A helix that mixes greasy side chains with lysines and arginines poses a double problem: a binder has to cover the hydrophobic surface while accommodating the positive charges around it. That is the situation at the N-terminal end of this acyltransferase sequence from Hallerella, and the binder is a 63-residue minibinder with two helices. All the structures and binding outcomes here come from computation, not experiment.

Target sequence: MRIVRKILRKAAMIFRRAFYRILSDAHVSGKPINSSPLLAQGAGKISFAKNVHVGVENDADFWNSYAFFNPRNENAKIEIAENVWVGNRFVAIAEGPGIFIGKNTLIGNGVKIYDSDFHSTAPEVRLSAMPKRAAVKIAENVWIGDNVMILKGSEIAEHSVVAAGAVVAGKFPAGVILGGVPAKIIGEVHG

Starting binder: SDAARKELKRELEEDAREYDKLLNFALRLAPGGSPEARRMRRISNAMLRQGRRLFRSAIRALS

Predicted starting complex, target first:
């Protein structure tokens, strides 16, 4: 019974990955090691360097979610450097300037990253004006906790930690601990 | 495009090979001891064979 269940789980995992591969239409270079299904959708481009991992089989939301990489427009790009690890329910939506994730960065479950406001904050032109867009840059060896949201124009320099649940909307130096909504420096990384 | 179709076909062929390895492993397992265990293995193997048929059909459609 136990071994049969393990076999069926692995078979379902392989099938889910393949099905989302068929549903994907974005331009992808590189080949991530993805246990989670991965939907690559949009007119833009995604690049995966070596040893990028997406999804965690024996963790929350593995069976009810997929990773969403959405470079919406032709100029939009999402670039994932080497040895990045991404948890379940990951979302990256780029509309232009891009989302860049540096090597050795660790990303928890339910993280969302956007390079765009998607709409204007001005009430009278909310649906018609171009949204504000700015690149998101996450440097090397950053640790992003569960359910972190990273908003347009954010920069998180190397070795920093982002506490779970934070909403990052700014540019932060190396070696800090970020937390809260909006995220602020709440400490320094030592070692 | 032809390039995108061929790349998808190649990727599905890799998935199908991984699936075939799993199916072959399942078929080589020693028989279960109880009648219930043997029935569950029969059902599981039948489901796994159908999954292989789906992969083959998808790959054929991309050819």
């Amino acid at each position: 019974m136990r071994i049969v269940r393990k076999i069926l789980r692995k078979a379902a995992m392989i099938f889910r990955r393949a099905f989302y591969r068929i549903l994907s239409d974005a331009h992808v270079s590189g080949k991530p090691i993805n246990s989670s299904p991965l939907l690559a959708q949009g007119a833009g481009k995604i690049s995966f360097a070596k040893n990028v991992h997406v999804g965690v089989e024996n963790d929350a939301d593995f069976w009810n979610s997929y990773a969403f990489f959405n470079p919406r427009n032709e100029n939009a790009k999402i670039e994932i450097a080497e040895n990045v690890w991404v948890g379940n329910r990951f979302v990256a939506i780029a509309e232009g300037p891009g989302i860049f994730i540096g090597k050795n960065t660790l990303i928890g479950n339910g993280v969302k990253i956007y390079d765009s406001d998607f709409h204007s904050t001005a009430p009278e032109v909310r649906l018609s004006a171009m949204p504000k867009r700015a690149a998101v840059k996450i440097a090397e060896n950053v640790w992003i906790g569960d359910n972190v949201m990273i908003l347009k124009g954010s920069e998180i320099a190397e070795h920093s930690v982002v506490a779970a649940g934070a909403v990052v909307a700014g540019k932060f130096p190396a070696g800090v601990i970020l937390g809260g909504v909006p995220a602020k420096i709440i400490g320094e990384v030592h070692g | 495009s032809d390039a995108a179709r061929k790349e998808l076909k190649r990727e599905l062929e890799e998935d199908a090979r991984e699936y075939d390895k799993l199916l072959n492993f399942a078929l080589r397992l020693a028989p279960g001891g109880s009648p219930e265990a043997r029935r569950m293995r029969r059902i599981s193997n039948a489901m796994l064979r159908q999954g292989r048929r789906l992969f083959r059909s998808a790959i054929r459609a991309l050819s």

Every mutation is in the binder, and each round starts from the best design so far.

## Round 1: L12I+L22F+L48A

Binder Leu12 rests on target Ala18 and Ile22, Leu22 on target Ile7, Lys10 and Ala11, and Leu48 on target Ile7. Following L12I+L22F+L48A, the binder is predicted to bind far more weakly, so the starting design stays. The variant cannot be placed reliably on the target, which leaves no contacts to show which mutation does the damage.

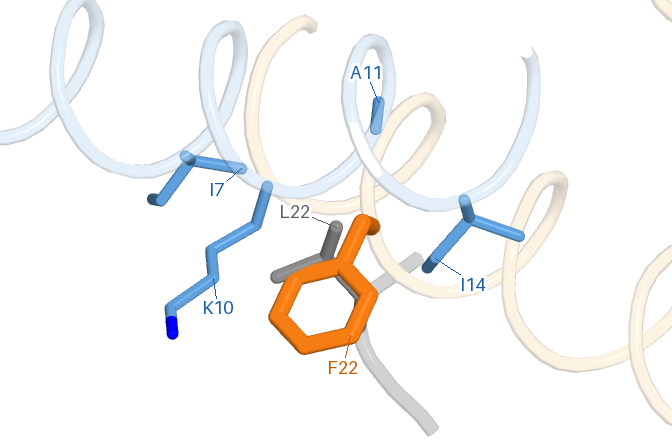
L22F is shown with the old side chain in gray, the new one in orange, and target Ile7, Lys10, Ala11 and Ile14 in blue. Each close-up shows one of several predicted models, with close polar atoms joined by dashes; the text counts only contacts that most of the models share.

## Round 2: Y19F

Binder Tyr19 lies against target Ala11 and Ile14. Judged against the starting design, the Y19F variant's modelled hold is firmer, and it is carried forward. Phe19 keeps the Ala11 contact, binder Asp15 picks up Ile14, and binder Glu11 gains salt bridges to target Arg21 and Lys31, although binder Glu18 loses its bridge to target Arg17. Removing the hydroxyl probably spares the cost of burying a polar group against a nonpolar surface.

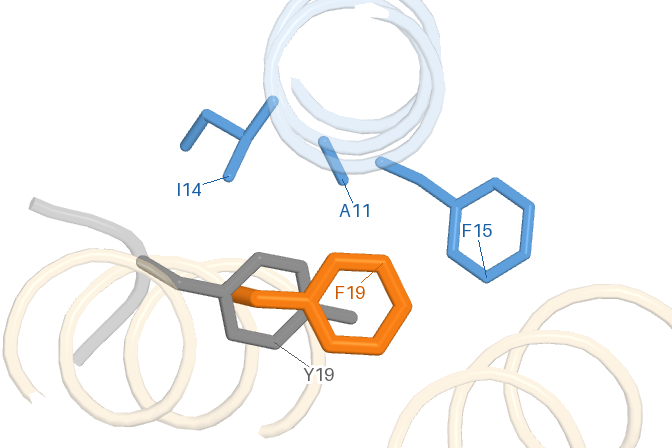
Y19F beside target Ala11, Ile14 and Phe15.

## Round 3: E7K

Binder Glu7, early in the first helix, has no lasting contact with the target. Given E7K, predicted binding drops. Lys7 hydrogen bonds to the backbone of target Gly30, but the bridge from binder Glu11 to target Lys31 disappears. Reversing a charge near this basic patch likely costs more than the hydrogen bond returns.

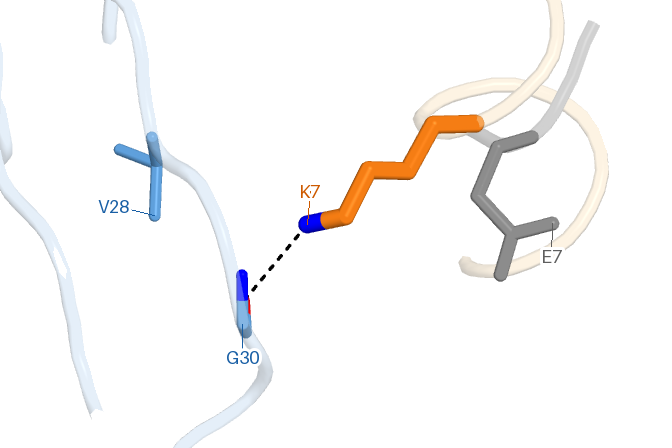
E7K with target Val28 and Gly30.

## Round 4: M40I+L54M

On the binder's second helix, Met40 touches target Met1, Val4 and Arg5, while Leu54 touches target Phe15. After M40I+L54M, the computed affinity is higher, and this becomes the best design so far. Ile40 gives up Arg5, whereas Met54 spreads across target Phe15, Phe19 and Ile22. Methionine's flexible reach is a plausible explanation, but neither mutation is tested alone.

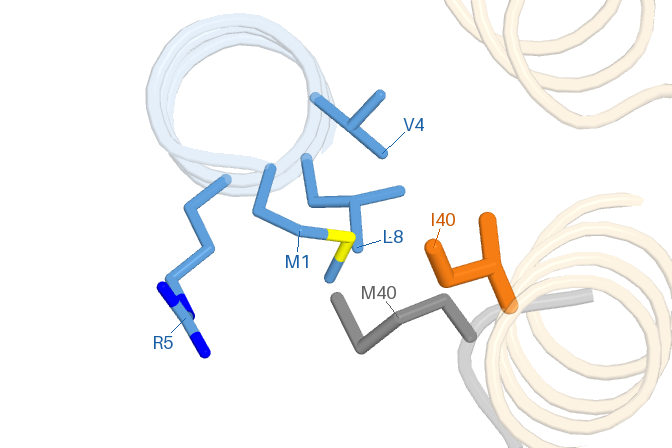
M40I among target Met1, Val4, Arg5 and Leu8.

## Round 5: F19Y+M54F

Binder Phe19 now sits on target Ala11 and Phe15, and Met54 on the target's Phe15, Phe19 and Ile22. Following F19Y+M54F, the binder is expected to bind more weakly. Phe54 keeps the methionine's partners, while Tyr19 trades target Phe15 for Ile14. Round 2 makes the restored hydroxyl the natural suspect, though the rigid ring at 54 may contribute.

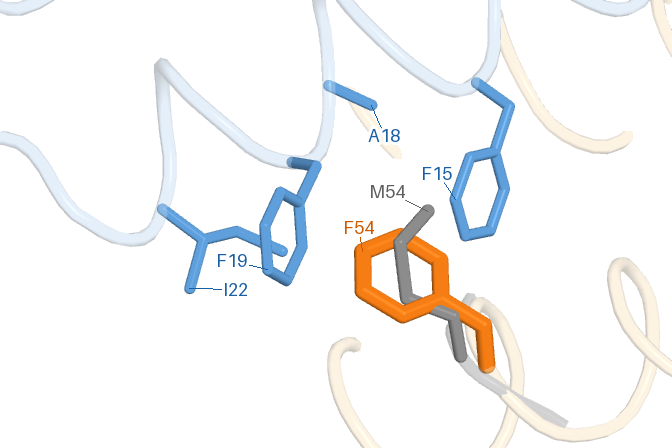
M54F facing target Phe15, Ala18, Phe19 and Ile22.

## Round 6: R39L+I40M+I43V

Binder Arg39 has no regular target partner, Ile40 contacts target Met1 and Val4, and Ile43 grazes target Leu8. Against the best design so far, the R39L+I40M+I43V variant has a firmer predicted hold, and all three mutations are kept. Met40 regains target Arg5 and binder Ala30 meets target Met1, while Leu39 and Val43 engage no more than their predecessors. The longer reach at 40 could help, as could shedding a positive charge near a basic target, but the effects cannot be separated.

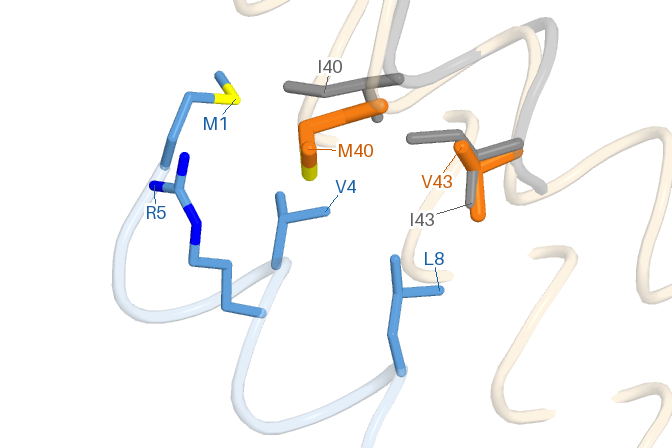
I40M and I43V near target Met1, Val4, Arg5 and Leu8.

## Round 7: L8N

Binder Leu8 leans on target Arg21. With L8N, computed binding falls. Asn8 makes no persistent contact, and a new salt bridge from binder Asp15 to Arg21 does not make up the difference. Leucine presumably covers the arginine's aliphatic stem, a job for which asparagine is too short and polar.

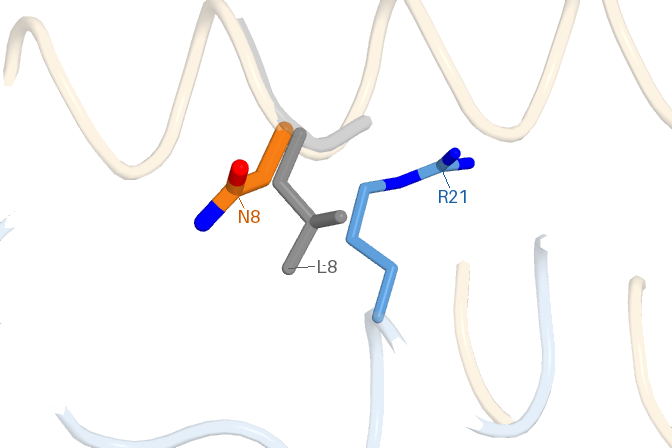
L8N next to target Arg21.

## Round 8: A16S

Binder Ala16, in the first helix, does not engage the target. After A16S, the predicted affinity is about the same, and the mutation is not adopted. Ser16 also stays out of contact, so this small change probably goes unnoticed at the interface.

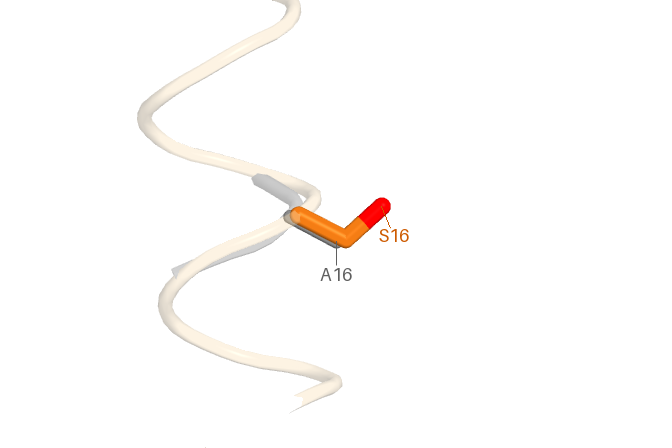
A16S, with no target residue near enough to draw.

## Round 9: L22V

Binder Leu22 nestles among target Ile7, Lys10 and Ala11. Following L22V, the binder is modelled as binding more weakly. Val22 touches the same residues, so its partners alone do not explain the loss. Valine's branching close to the backbone may suit this helical position poorly.

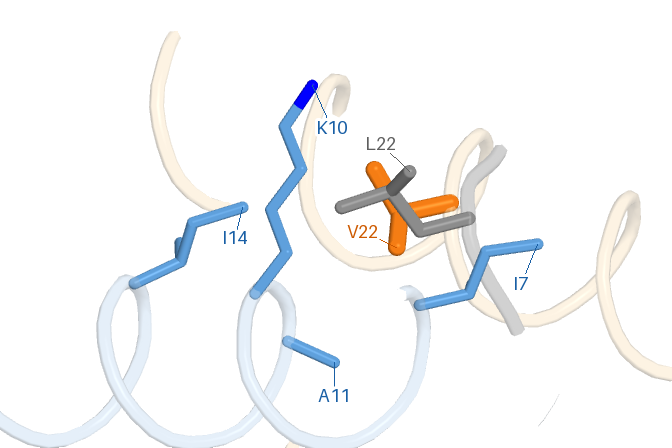
L22V against target Ile7, Lys10, Ala11 and Ile14.

## Round 10: E11R+A26T+A58L

Binder Glu11 forms a salt bridge with target Arg21 and lies against target Lys31, Ala26 sits on target Ile7, and Ala58 skims target Ile22. Compared with the best design so far, E11R+A26T+A58L gives a far looser predicted hold. Arg11 puts positive charge beside Arg21 and Lys31, Thr26 nearly loses Ile7, and Leu58 settles onto Ile22. Repulsion is the likeliest culprit, though the other mutations may share the blame.

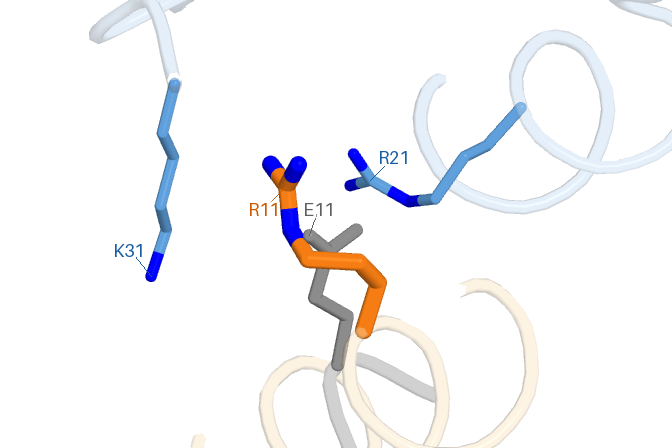
E11R with target Arg21 and Lys31.

## Round 11: E7K+L22A

Binder Glu7 now brushes target Lys31, and Leu22 covers target Ile7, Lys10 and Ala11. Given E7K+L22A, modelled binding drops. Lys7 again finds the backbone of target Gly30, while Ala22 scarcely reaches Ile7 and Ala11. E7K is unfavorable alone, so the loss need not come from the alanine.

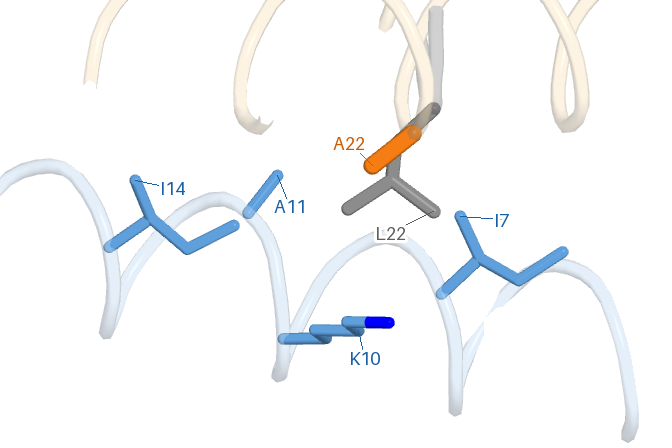
L22A beside target Ile7, Lys10, Ala11 and Ile14.

## Round 12: Q50A

Binder Gln50, on the second helix, has no consistent target contact. After Q50A, the expected affinity is essentially unchanged, and Gln50 stays. Ala50 just grazes target Phe15, suggesting a peripheral position. Binder Glu7 gains a bridge to target Lys31 and binder Met54 regains target Ile22, without evident benefit.

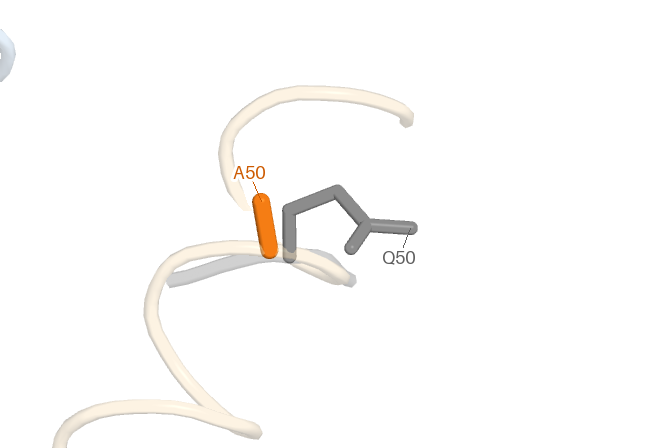
Q50A, with no target residue within drawing range.

## Round 13: D2E+L22A+S44A

Binder Asp2 is off the interface, Leu22 contacts target Ile7, Lys10 and Ala11, and Ser44 lightly touches target Leu8. Judged against the best design so far, the D2E+L22A+S44A variant's computed hold is neither clearly firmer nor looser, so it is set aside. Glu2 and Ala44 add no contacts, and Ala22 loses most of the leucine's packing. Either that packing is dispensable or something compensates, perhaps the better helix propensity of alanine at 44.

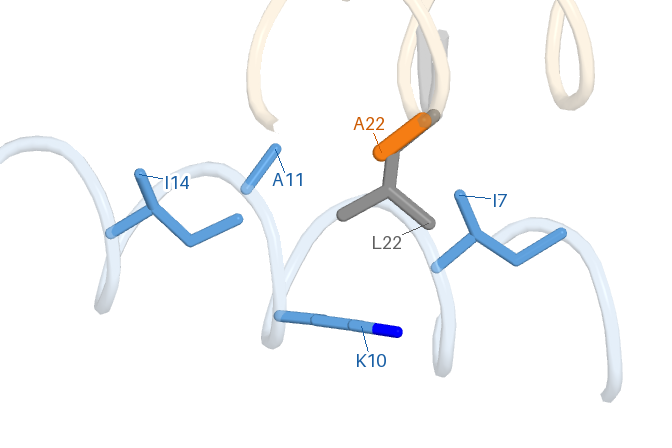
L22A opposite target Ile7, Lys10, Ala11 and Ile14.

## Round 14: E7K+L22A+N24Q

Binder Glu7 borders target Lys31, Leu22 occupies its patch around target Ile7, and Asn24 has no stable target partner. Given E7K+L22A+N24Q, predicted binding declines. The contacts shift as in round 11, and Gln24 adds none. Since round 13 tolerates L22A, Lys7 is again the stronger suspect.

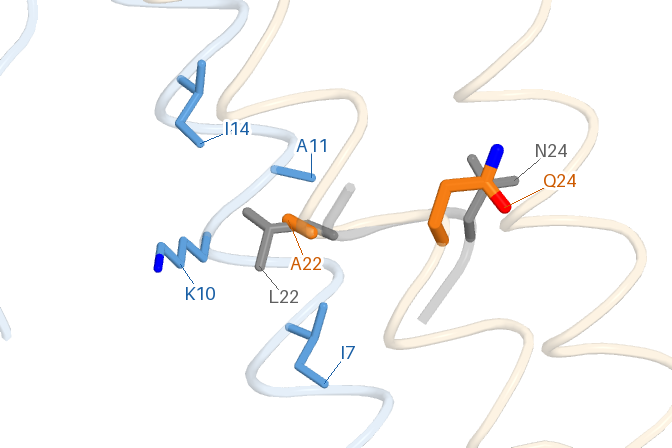
L22A and N24Q with target Ile7, Lys10, Ala11 and Ile14.

## Round 15: E11A+F19R+M40I

Binder Glu11 pairs with target Arg21, Phe19 covers target Ala11 and Phe15, and Met40 spans target Met1, Val4 and Arg5. After E11A+F19R+M40I, the computed affinity is far lower. No trustworthy arrangement of the complex emerges, so the new contacts are unknown. Deleting a salt bridge while pushing a charge into the hydrophobic center would plausibly account for it.

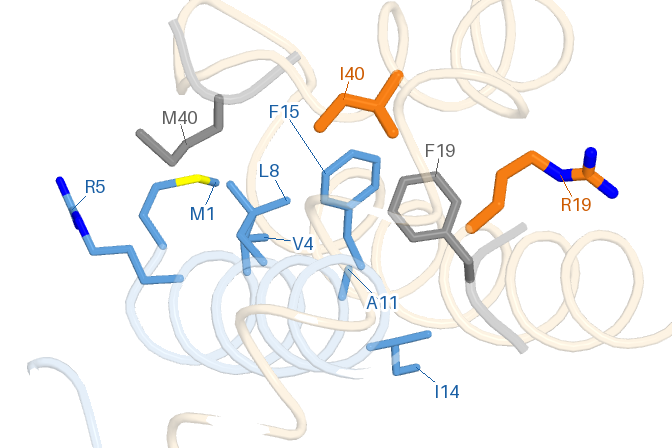
M40I and F19R, laid onto the earlier design's pose, near target Met1, Val4, Arg5, Ala11 and Phe15.

## Round 16: L22V+E36Q+A37F

Binder Leu22 lies on target Ile7, Lys10 and Ala11, Glu36 touches target Met1 and bridges to target Arg5, and Ala37 skims Met1. Following L22V+E36Q+A37F, the binder is predicted to bind far more weakly. Val22 keeps its partners, and Gln36 and Phe37 both contact Met1, but the Arg5 bridge is gone and binder Ala30 loses Met1. L22V already hurts alone, and the lost charge or the bulky ring probably deepens the loss.

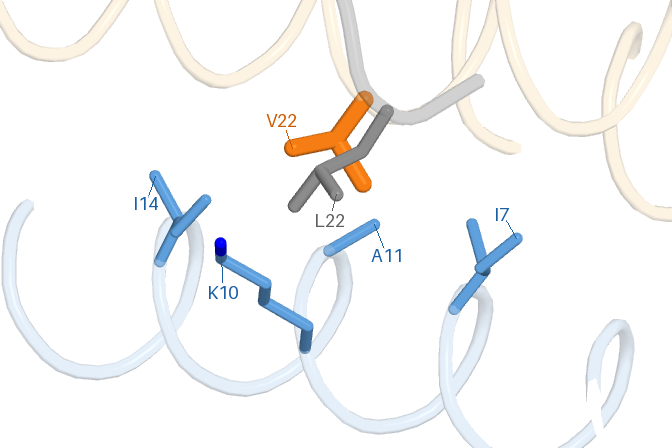
L22V near target Ile7, Lys10, Ala11 and Ile14.

## Round 17: A26W

Binder Ala26, late in the first helix, sits against target Ile7. Relative to the best design so far, the A26W variant's modelled hold is much looser. Trp26 reaches target Val4 as well as Ile7, but binder Leu23 loses target Ala11, and the distant bridge from binder Glu11 to target Arg21 breaks. The large indole likely acts as a wedge that shifts the whole helix.

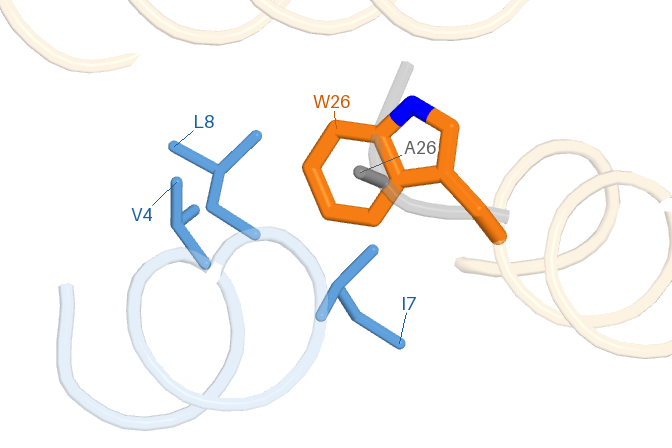
A26W among target Val4, Ile7 and Leu8.

## Round 18: F25K

Binder Phe25 also contacts target Ile7. Given F25K, predicted binding stays roughly level, and Phe25 is retained. Lys25 still lies on Ile7, probably using its aliphatic stem while its charge points into solvent.

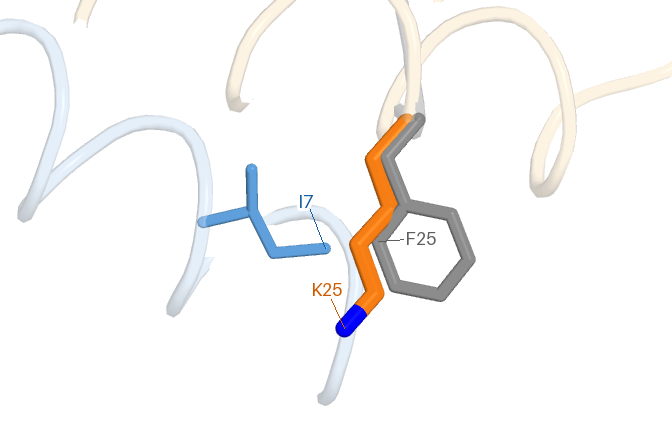
F25K beside target Ile7.

## The design and its lessons

The overall best is the round 6 design, which is predicted to bind far better than the start, through a confidently modelled interface. It carries Y19F+R39L+I43V+L54M, with position 40 back at methionine.

Final binder: SDAARKELKRELEEDAREFDKLLNFALRLAPGGSPEARLMRRVSNAMLRQGRRMFRSAIRALS

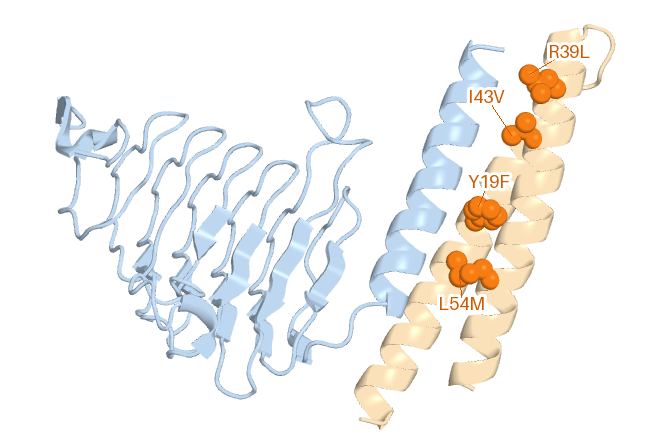
The whole final complex, with the target in pale blue, the binder in pale orange, and side chains that differ from the start as orange spheres.

The predictions favor a hydrophobic stripe with acidic residues at both ends. In the center, binder position 19 does better with phenylalanine than tyrosine against target Ala11 and Phe15. Position 22 prefers leucine to valine, though alanine passes in one combination, and position 26 appears to need a small side chain against target Ile7. Binder Met40, Met47 and Met54 line the target helix from Met1 to Phe15, and binder Leu12 and Phe55 cover target Ala18, although none of these is tested alone.

At the ends, the favored arrangement pairs binder Glu11 with target Arg21, with binder Leu8 alongside, and binder Glu36 with target Arg5. Binder positions 16, 25 and 50 tolerate the substitutions tried. The predictions argue against positive charge at binder position 7 and probably 11, polar side chains at 8 and 19, and bulk at 26, even when that bulk reaches more of the target.